# Changing a minibinder against a thermonuclease family protein

The target is a thermonuclease family protein from a Deltaproteobacteria bacterium.

Target sequence: MCGPSSAVVSRIIDGDTIELENGLKVRYLMVNAPETTGGKNECYGSNAVMFNTDLVLNQTVELEYDVECQDRFGRTLAFVSVGGVEVNSLMIERGYGCLLHIPPDGADRLAEFKALESAAKTAKKGLWGQCDPIPCN

Starting binder: QEERESDRRIFRRYERYTREQLREMGLDELAEEVAERFRKAEGGDDASFDRLLAFAMRTLSEARRRARR

Folding the sequences together gives this model.
């Protein structure tokens, strides 16, 4: 197991990254939120940070791990849920991030996440309806 | 149709979750305020839906933060 099965979120790093009370940084699998670092605030970036914050800050989250425990930056890679709802897929479904798939992680979920992103694009949700150009590319 | 159905399931899950968690903390009046807000928001647009989810979870987050002090 790459880490705990549940933990409290103590800090929000950005729209796709959180910090747990034990100090572990967790990067959401399958999600690329618009950039808000380095003096940048890509369209919908602050919206993604705020949505993430509102959902998980000070909450106990459930973590599910896939193939790799960490990325090359040492961040834990996980699917994260709160209240029985997965945040990774919610972020994509509501247009707060673009699909990011880095094999081997999330391969079994790729078709599902592609469908969620496609539906969000078609419905003009979040960044797909508010941004030009689209920030995740 | 399927998209709206999925949204309603998420909506109901978060309403139930936040209400139950607030009641476990003895914050029954706040739990009722959240439930009432969800009921009044029925049929809103996507932005209203996201704001309501955020409101409910932020309310719970603040309650938990204050309980730690």
């Amino acid at each position: 197991m790459c880490g705990p099965s549940s933990a409290v979120v103590s800090r929000i790093i950005d729209g796709d990254t959180i910090e747990l009370e034990n100090g572990l940084k967790v990067r959401y699998l399958m999600v690329n939120a618009p950039e808000t670092t380095g003096g940048k605030n890509e369209c919908y970036g602050s919206n993604a940070v705020m949505f993430n914050t509102d959902l998980v800050l000070n909450q106990t989250v459930e973590l599910e791990y896939d193939v790799e425990c960490q990325d090359r930056f040492g961040r834990t890679l996980a699917f994260v849920s709160v209240g029985g709802v997965e945040v990774n897929s919610l972020m994509i479904e509501r247009g707060y991030g673009c699909l990011l798939h880095i094999p081997p992680d999330g391969a079994d979920r790729l078709a599902e996440f592609k469908a969620l992103e496609s539906a969000a694009k078609t419905a003009k949700k979040g960044l797909w309806g508010q941004c030009d150009p689209i920030p995740c590319n | 149709q399927e998209e709206r159905e999925s949204d309603r399931r998420i909506f109901r899950r978060y309403e139930r979750y936040t209400r139950e968690q607030l009641r476990e903390m003895g914050l029954d009046e706040l739990a009722e305020e959240v439930a009432e807000r969800f009921r009044k928001a029925e049929g809103g647009d996507d932005a209203s839906f996201d704001r309501l989810l955020a409101f409910a979870m932020r309310t719970l987050s603040e309650a938990r933060r204050r309980a730690r002090r």

All structures and outcomes here are computed by a model, so they are plausible predictions that no measurement has checked.

## E3K + Y17R + A54E + R65L

Problem: Binder Tyr17 rests against target Val82 and Gly83, and Ala54 against target Asp54. Glu3 and Arg65 only graze the target. What do these four changes do?

Solution: They are predicted to be very damaging, leaving no reliable binding arrangement. Glu54 may repel target Asp54, and Arg17 may suit the valine poorly.

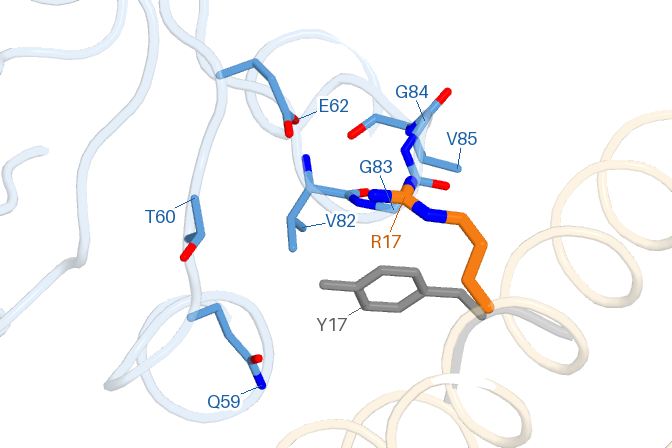
Y17R laid onto the earlier pose near target Val82 and Gly83, with the old side chain gray, the new one orange and target residues blue. Each close-up shows one of several predicted models, with close polar atoms joined by dashes; the text follows the consensus of the predictions, so the two can differ.

## Y17W + R58Y

Problem: Binder Tyr17 meets target Val82 and Gly83, while Arg58 forms a salt bridge with target Asp54. How do two new aromatic side chains fare?

Solution: Predicted affinity is lower, and the model cannot place the binder with confidence. Tyrosine cannot keep the salt bridge, and tryptophan may be too bulky.

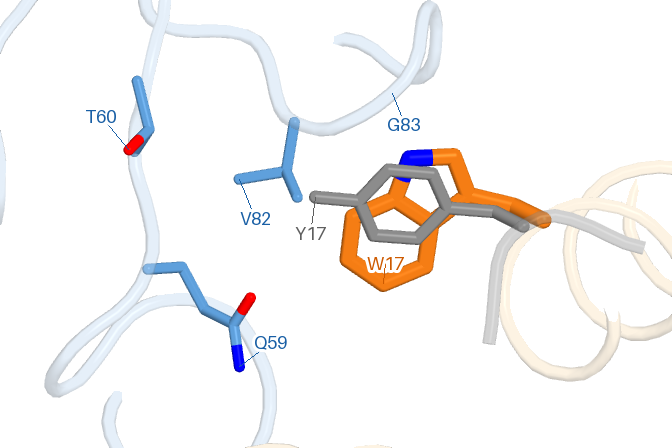
Y17W beside target Val82 and Gly83.

## D7E + Y14I + Y17D + R65K

Problem: Binder Asp7 pairs with target Arg94 and Lys125, near Glu93. The two tyrosines cover target Val82, Gly83 and Val85, and Arg65 brushes target Asn58. What follows from replacing them?

Solution: This is expected to hurt. Glu7 keeps both salt bridges and Lys65 hydrogen-bonds to the backbone of target Asn58, but Ile14 and Asp17 make no lasting contact. Binder Met57 also loses target Val82. Uncovering the valines probably explains the cost.

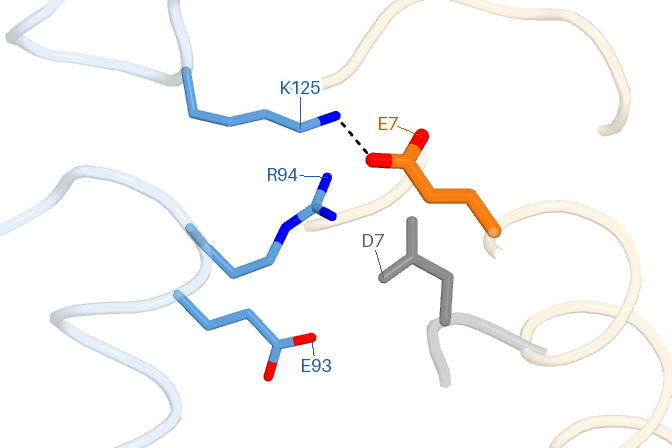
D7E among target Glu93, Arg94 and Lys125.

## R13E + A54L

Problem: Binder Arg13 hydrogen-bonds to the backbone of target Gly84 and leans on Val85. Ala54 faces target Asp54. What do a reversed charge and a larger side chain bring?

Solution: The variant is much less likely to bind, by the model, and has no dependable pose. Glutamate cannot donate arginine's hydrogen bond, and leucine may crowd the target helix.

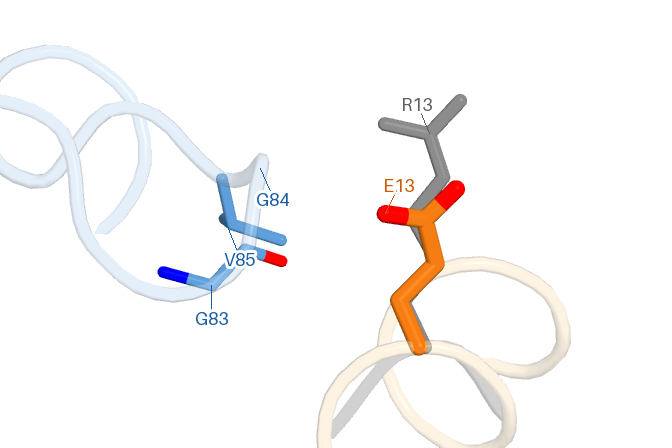
R13E near target Gly84 and Val85.

## F49R + M57Y + L60F + R64K

Problem: Binder Phe49 lies against target Arg94, and Met57 against target Leu55, Gln59 and Val82. Leu60 and Arg64 also contact that glutamine. How does this set compare?

Solution: Predicted affinity is far lower, with the placement uncertain. Arg49 may repel target Arg94, and the new rings may fit poorly around target Gln59.

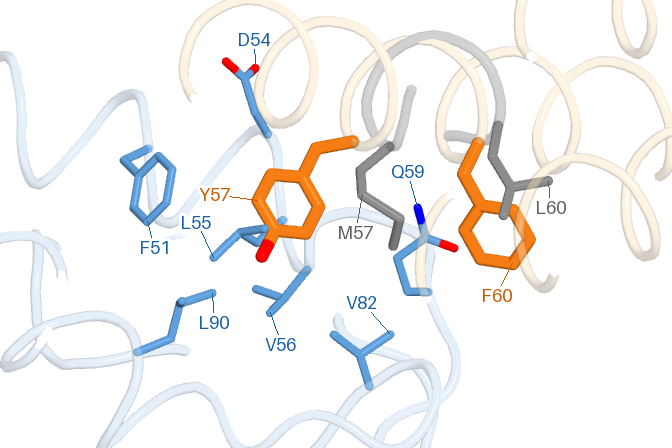
M57Y + L60F laid onto the earlier pose near target Leu55, Gln59 and Val82.

## R13V + D46E + R58Y + R68Y

Problem: Binder Arg13 contacts target Gly84 and Val85. Asp46, Arg58 and Arg68 form salt bridges with target Arg94, Asp54 and Glu21, respectively. What happens when all four change?

Solution: A weaker binder is expected, and no trustworthy pose emerges. Removing two salt-bridging arginines is one possible cause.

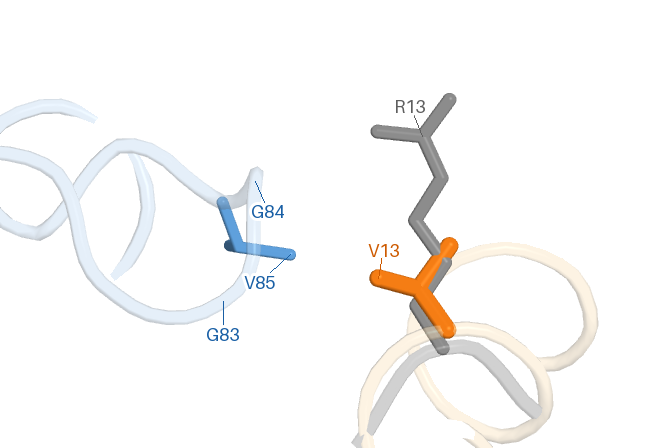
R13V alongside target Gly83, Gly84 and Val85.

## D46E + F49N + D50E + M57F

Problem: Binder Asp46, Phe49 and Asp50 surround target Arg94, with Asp50 also hydrogen-bonding to target Tyr96. Met57 touches target Leu55, Gln59 and Val82. What is the effect of remodelling both patches?

Solution: It is expected to hurt badly, and the binder's position becomes unclear. Longer acids may misalign the network around target Arg94, while rigid phenylalanine may not fit where methionine does.

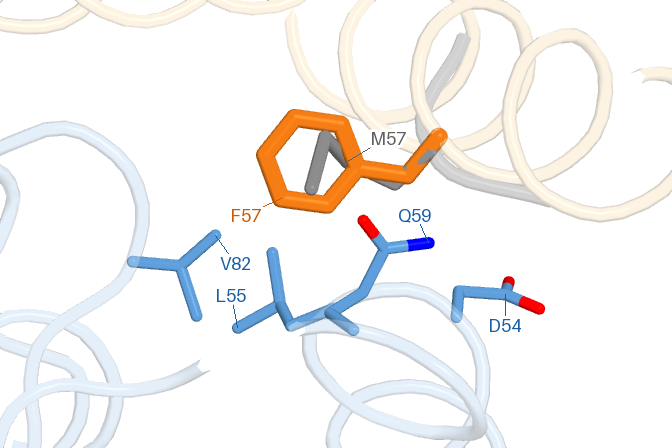
M57F near target Leu55, Gln59 and Val82.

## I10L + G44Y + A54V

Problem: Binder Ile10 touches target Leu90, Ala54 touches target Asp54, and Gly44 sits in a loop without a regular partner. Do these changes matter?

Solution: They are predicted to be tolerated, without a gain, so the starting design remains the current lead. Leu10 moves to target Glu93 and Arg94, Val54 adds target Phe51 and Leu55, and Tyr44 stays unengaged. Binder Met57 loses target Val82, perhaps offsetting the new packing.

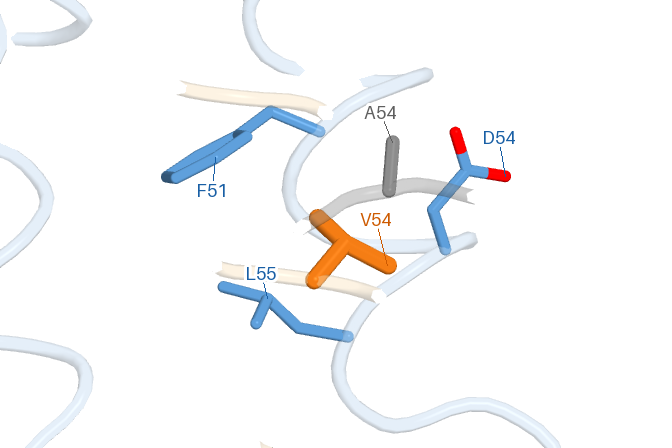
A54V with target Phe51, Asp54 and Leu55.

## Y17L + D50E + R58N + R68K

Problem: Binder Tyr17 covers target Val82 and Gly83, and Asp50 engages target Phe51, Arg94 and Tyr96. Arg58 and Arg68 pair with target Asp54 and Glu21. How does this variant do?

Solution: By the model, it is far less likely to bind and finds no convincing pose. Losing the ring at 17, lengthening the acid at 50 or neutralizing 58 could each contribute.

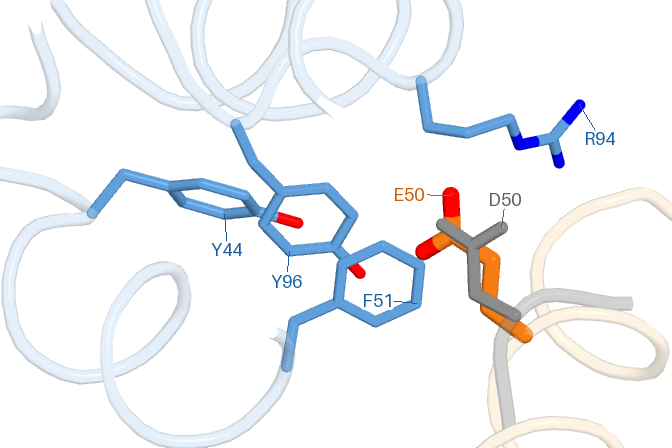
D50E laid onto the earlier pose near target Phe51, Arg94 and Tyr96.

## I10F + M57L

Problem: Binder Ile10, in the first helix, meets target Leu90. Met57, in the third, meets target Leu55, Gln59 and Val82. What comes of two hydrophobic replacements?

Solution: Predicted affinity is much higher, and this variant becomes the current lead. Phe10 lies against target Glu93 and Arg94, Leu57 covers target Val82 and Val85, and Tyr17 gains a hydrogen bond to the backbone of target Gly83. The ring probably suits the carbon stems of the charged residues, and branched leucine the valines, though neither change is tested alone.

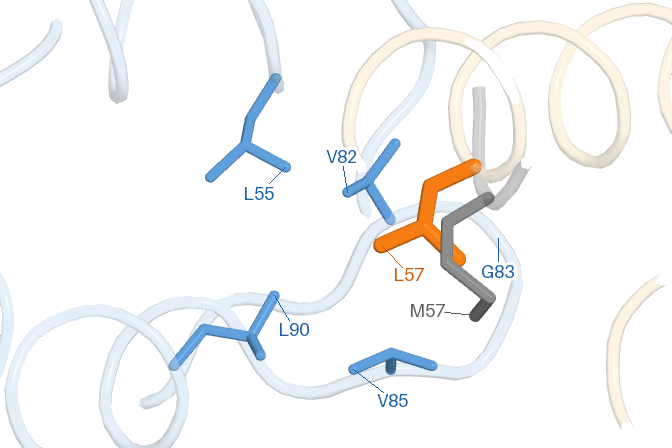
M57L near target Val82 and Val85, with the old binder laid onto the new pose.

## S61R + E62S

Problem: In the current lead, Ser61 and Glu62 hydrogen-bond to target Gln59, and Ser61 also to the backbone of target Thr60. What does changing both do?

Solution: The pair is predicted to be highly damaging. Arg61 engages target Thr60, but Ser62 has no stable partner. Neither holds target Gln59, which may explain the loss.

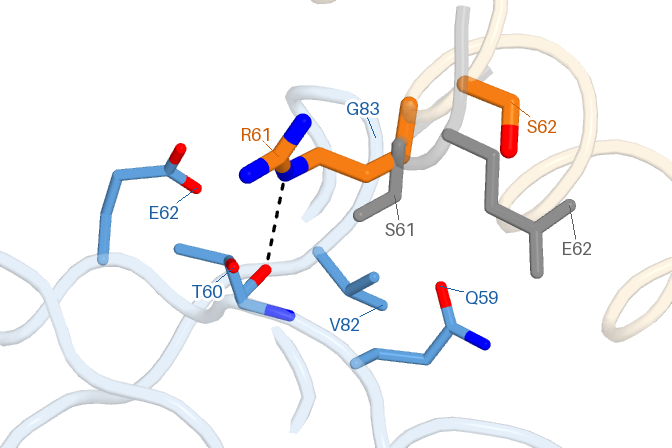
S61R + E62S beside target Gln59 and Thr60.

## A54L + S61N + A67K

Problem: Binder Ala54 sits against target Asp54 and Leu55, Ser61 bonds to target Gln59 and Thr60, and Ala67 makes no consistent contact. How do three larger residues fare?

Solution: A much weaker binder is expected, with no reliable placement. Both variants containing A54L fare badly, suggesting limited room there, although each carries other changes.

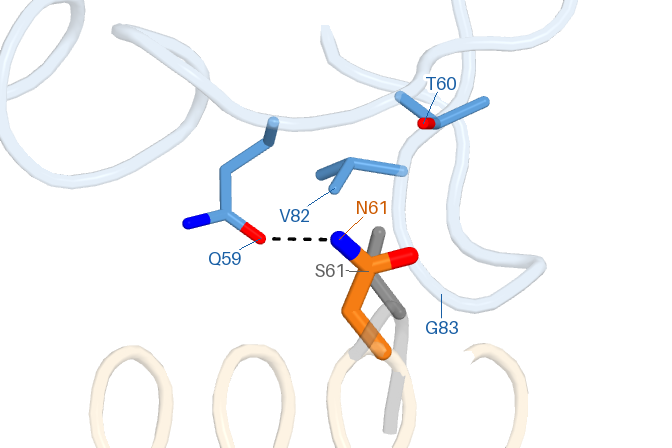
S61N near target Gln59, Thr60 and Val82.

## E3L + Y14F + L53F

Problem: Binder Glu3 grazes target Thr122, Tyr14 touches target Val85, and Leu53 touches target Leu90. What does this more hydrophobic combination do?

Solution: Predicted affinity is far lower, and the binder shifts. Phe53 still meets target Leu90 and Phe11 reaches target Arg94, but Leu3 and Phe14 make only slight contact. Phe10 loses target Glu93 and Arg94, and Arg13 loses its salt bridge to that glutamate. Extra bulk at 53 may displace the first helix.

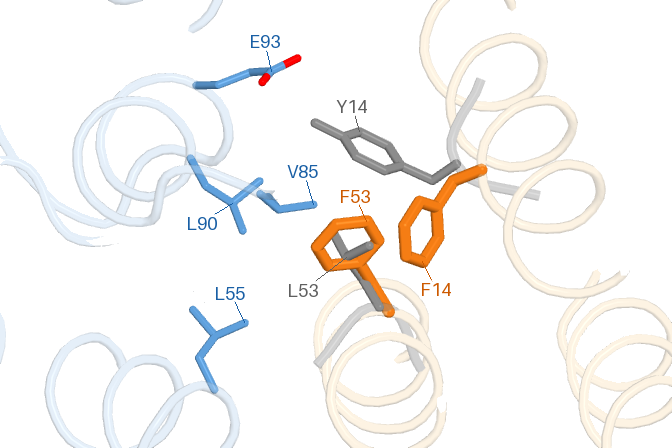
L53F + Y14F near target Val85 and Leu90.

## F10L + D46E + F49R + R64P

Problem: Binder Phe10, Asp46 and Phe49 all contact target Arg94, while Arg64 hydrogen-bonds to the backbone of target Gly83. What is expected here?

Solution: The changes are expected to hurt. Leu10 keeps target Glu93 and Glu46 keeps target Lys125, but both lose Arg94. Arg49 approaches positive target Arg94 and Lys125, and Pro64 disengages. Repulsion and proline's strain on a helix probably outweigh gains elsewhere, such as a salt bridge from Asp7 to target Arg94.

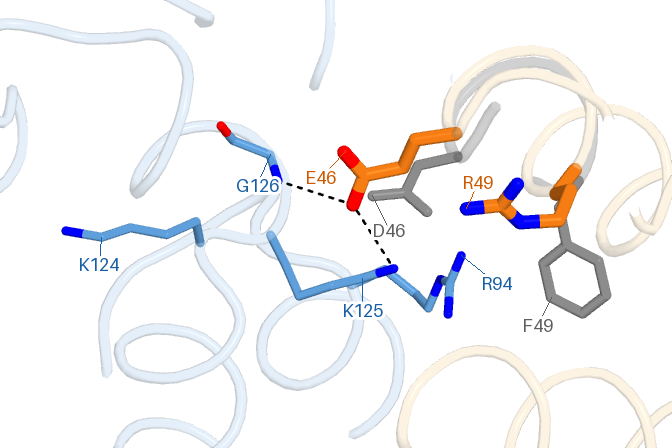
D46E + F49R beside target Arg94 and Lys125.

## S6H + D7N + R64Q

Problem: Binder Ser6 has no regular partner, Asp7 pairs with target Lys125, and Arg64 bonds to target Gly83. How does the balance move?

Solution: Predicted affinity is about unchanged, so the current lead stays. His6 reaches target Ala123 and Lys125, and Asn7 hydrogen-bonds to target Arg94 and Lys125. Gln64 touches target Gly83 without the hydrogen bond. Gains and losses may cancel.

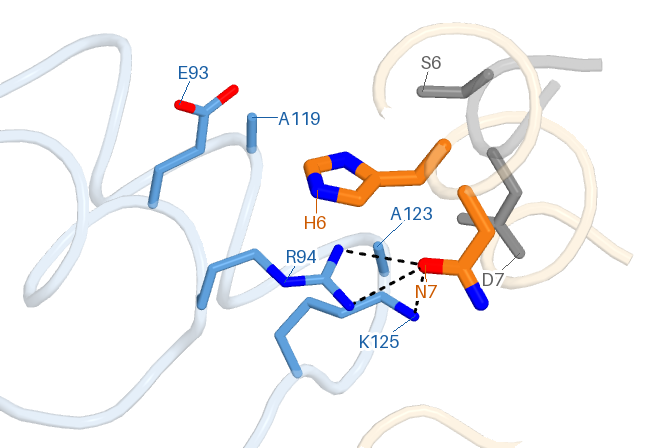
S6H + D7N near target Arg94, Ala123 and Lys125.

## E2P + E3S + R65E

Problem: Binder Glu2 makes no lasting contact, Glu3 brushes target Thr122, and Arg65 skims target Asn58, Gln59 and Thr60. What do changes near the chain's ends do?

Solution: They are predicted to be advantageous, and all three enter the current lead. Glu65 hydrogen-bonds to target Thr60, and binder Glu62 settles against target Gln59. Pro2 and Ser3 have no stable contacts, though they may suit the start of a helix.

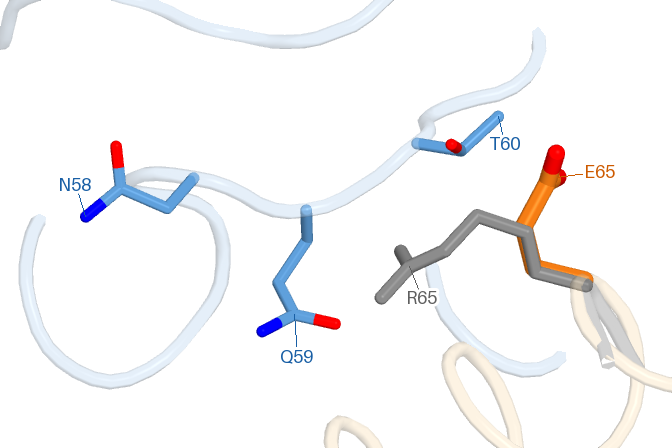
R65E beside target Asn58, Gln59 and Thr60.

## S6H + D7N + Y14H + S61Q

Problem: Binder Ser6 is unengaged, Asp7 pairs with target Lys125, Tyr14 touches target Val85, and Ser61 bonds to target Gln59 and Thr60. How does this combination compare?

Solution: It is expected to be a stronger binder and becomes the current lead. His6 nestles among target Ala119, Ala123 and Lys125 and hydrogen-bonds to the backbone of target Glu93. Asn7 bonds to target Arg94 and Lys125, and His14 keeps target Val85. Gln61 spans target Thr60 and Val82 to bond with the Gly83 backbone.

Elsewhere, binder Pro2, Ser3 and Phe10 gain contacts, while Phe49 leaves target Arg94 and Glu65 loses its hydrogen bond. Since S6H + D7N brings no gain alongside R64Q, glutamine's longer reach may matter, but no variant isolates it.

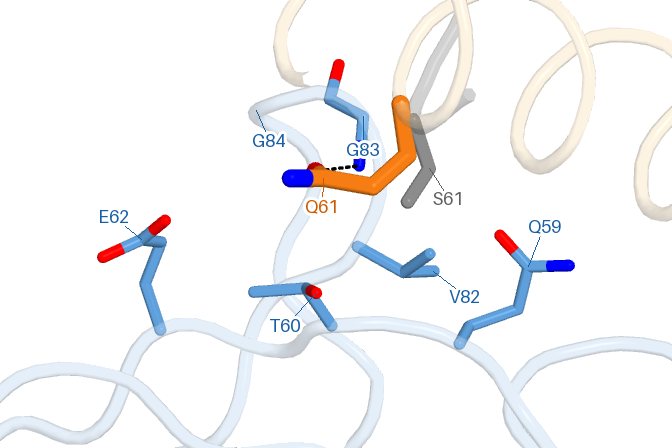
S61Q among target Thr60, Val82 and Gly83.

## T18V + R64M

Problem: Binder Thr18 has no consistent contact, and Arg64 now only grazes target Gly83 and Gly84. What do nonpolar replacements bring?

Solution: They are predicted to be tolerated but are not carried forward. Val18 remains unengaged and Met64 rests on target Gly83, probably too small a contact to matter.

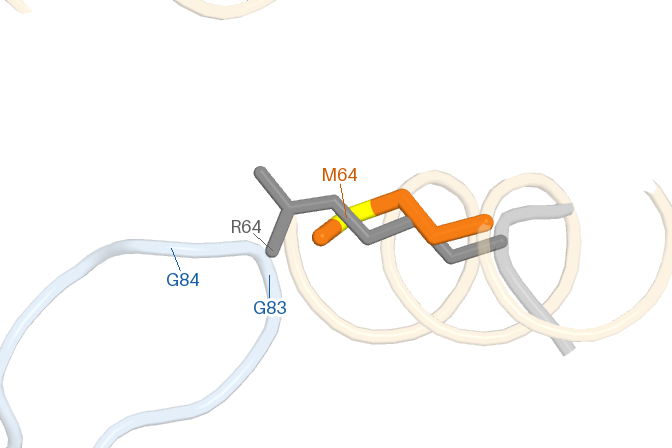
R64M beside target Gly83 and Gly84.

## The final design and what the target wants

The best design carries E2P + E3S + S6H + D7N + I10F + Y14H + M57L + S61Q + R65E. Its predicted affinity is far higher than that of the starting design, and its interface is modelled with confidence.

Final binder: QPSREHNRRFFRRHERYTREQLREMGLDELAEEVAERFRKAEGGDDASFDRLLAFALRTLQEARERARR

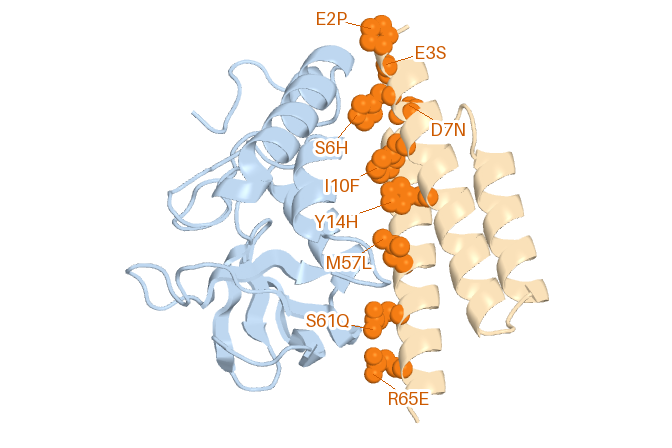
The final complex, with the target pale blue, the binder pale orange and side chains that differ from the start as orange spheres.

The predictions favor a hydrophobic centre: binder Phe10 across target Leu90, Glu93 and Arg94, Leu53 on target Leu90, and Leu57 on target Val82 and Val85. Rings with polar groups at binder positions 14 and 17 help cover target Val85.

Around this centre they favor well-placed polar groups. Binder Asn7, Asp46 and Asp50 hold target Arg94 and nearby Lys125 or Tyr96, while His6 and Arg13 engage target Glu93. Binder Arg58, Gln61, Glu62 and Glu65 line the target strand at Gln59 and Thr60.

Because the changes come in groups, the cautions are inferences. The predictions favor keeping binder position 54 as small as alanine or valine, and avoiding aromatic bulk at 53 and 57, positive charge at 49, longer acids at 46 and 50, and the loss of Arg13, Tyr17 or Arg58.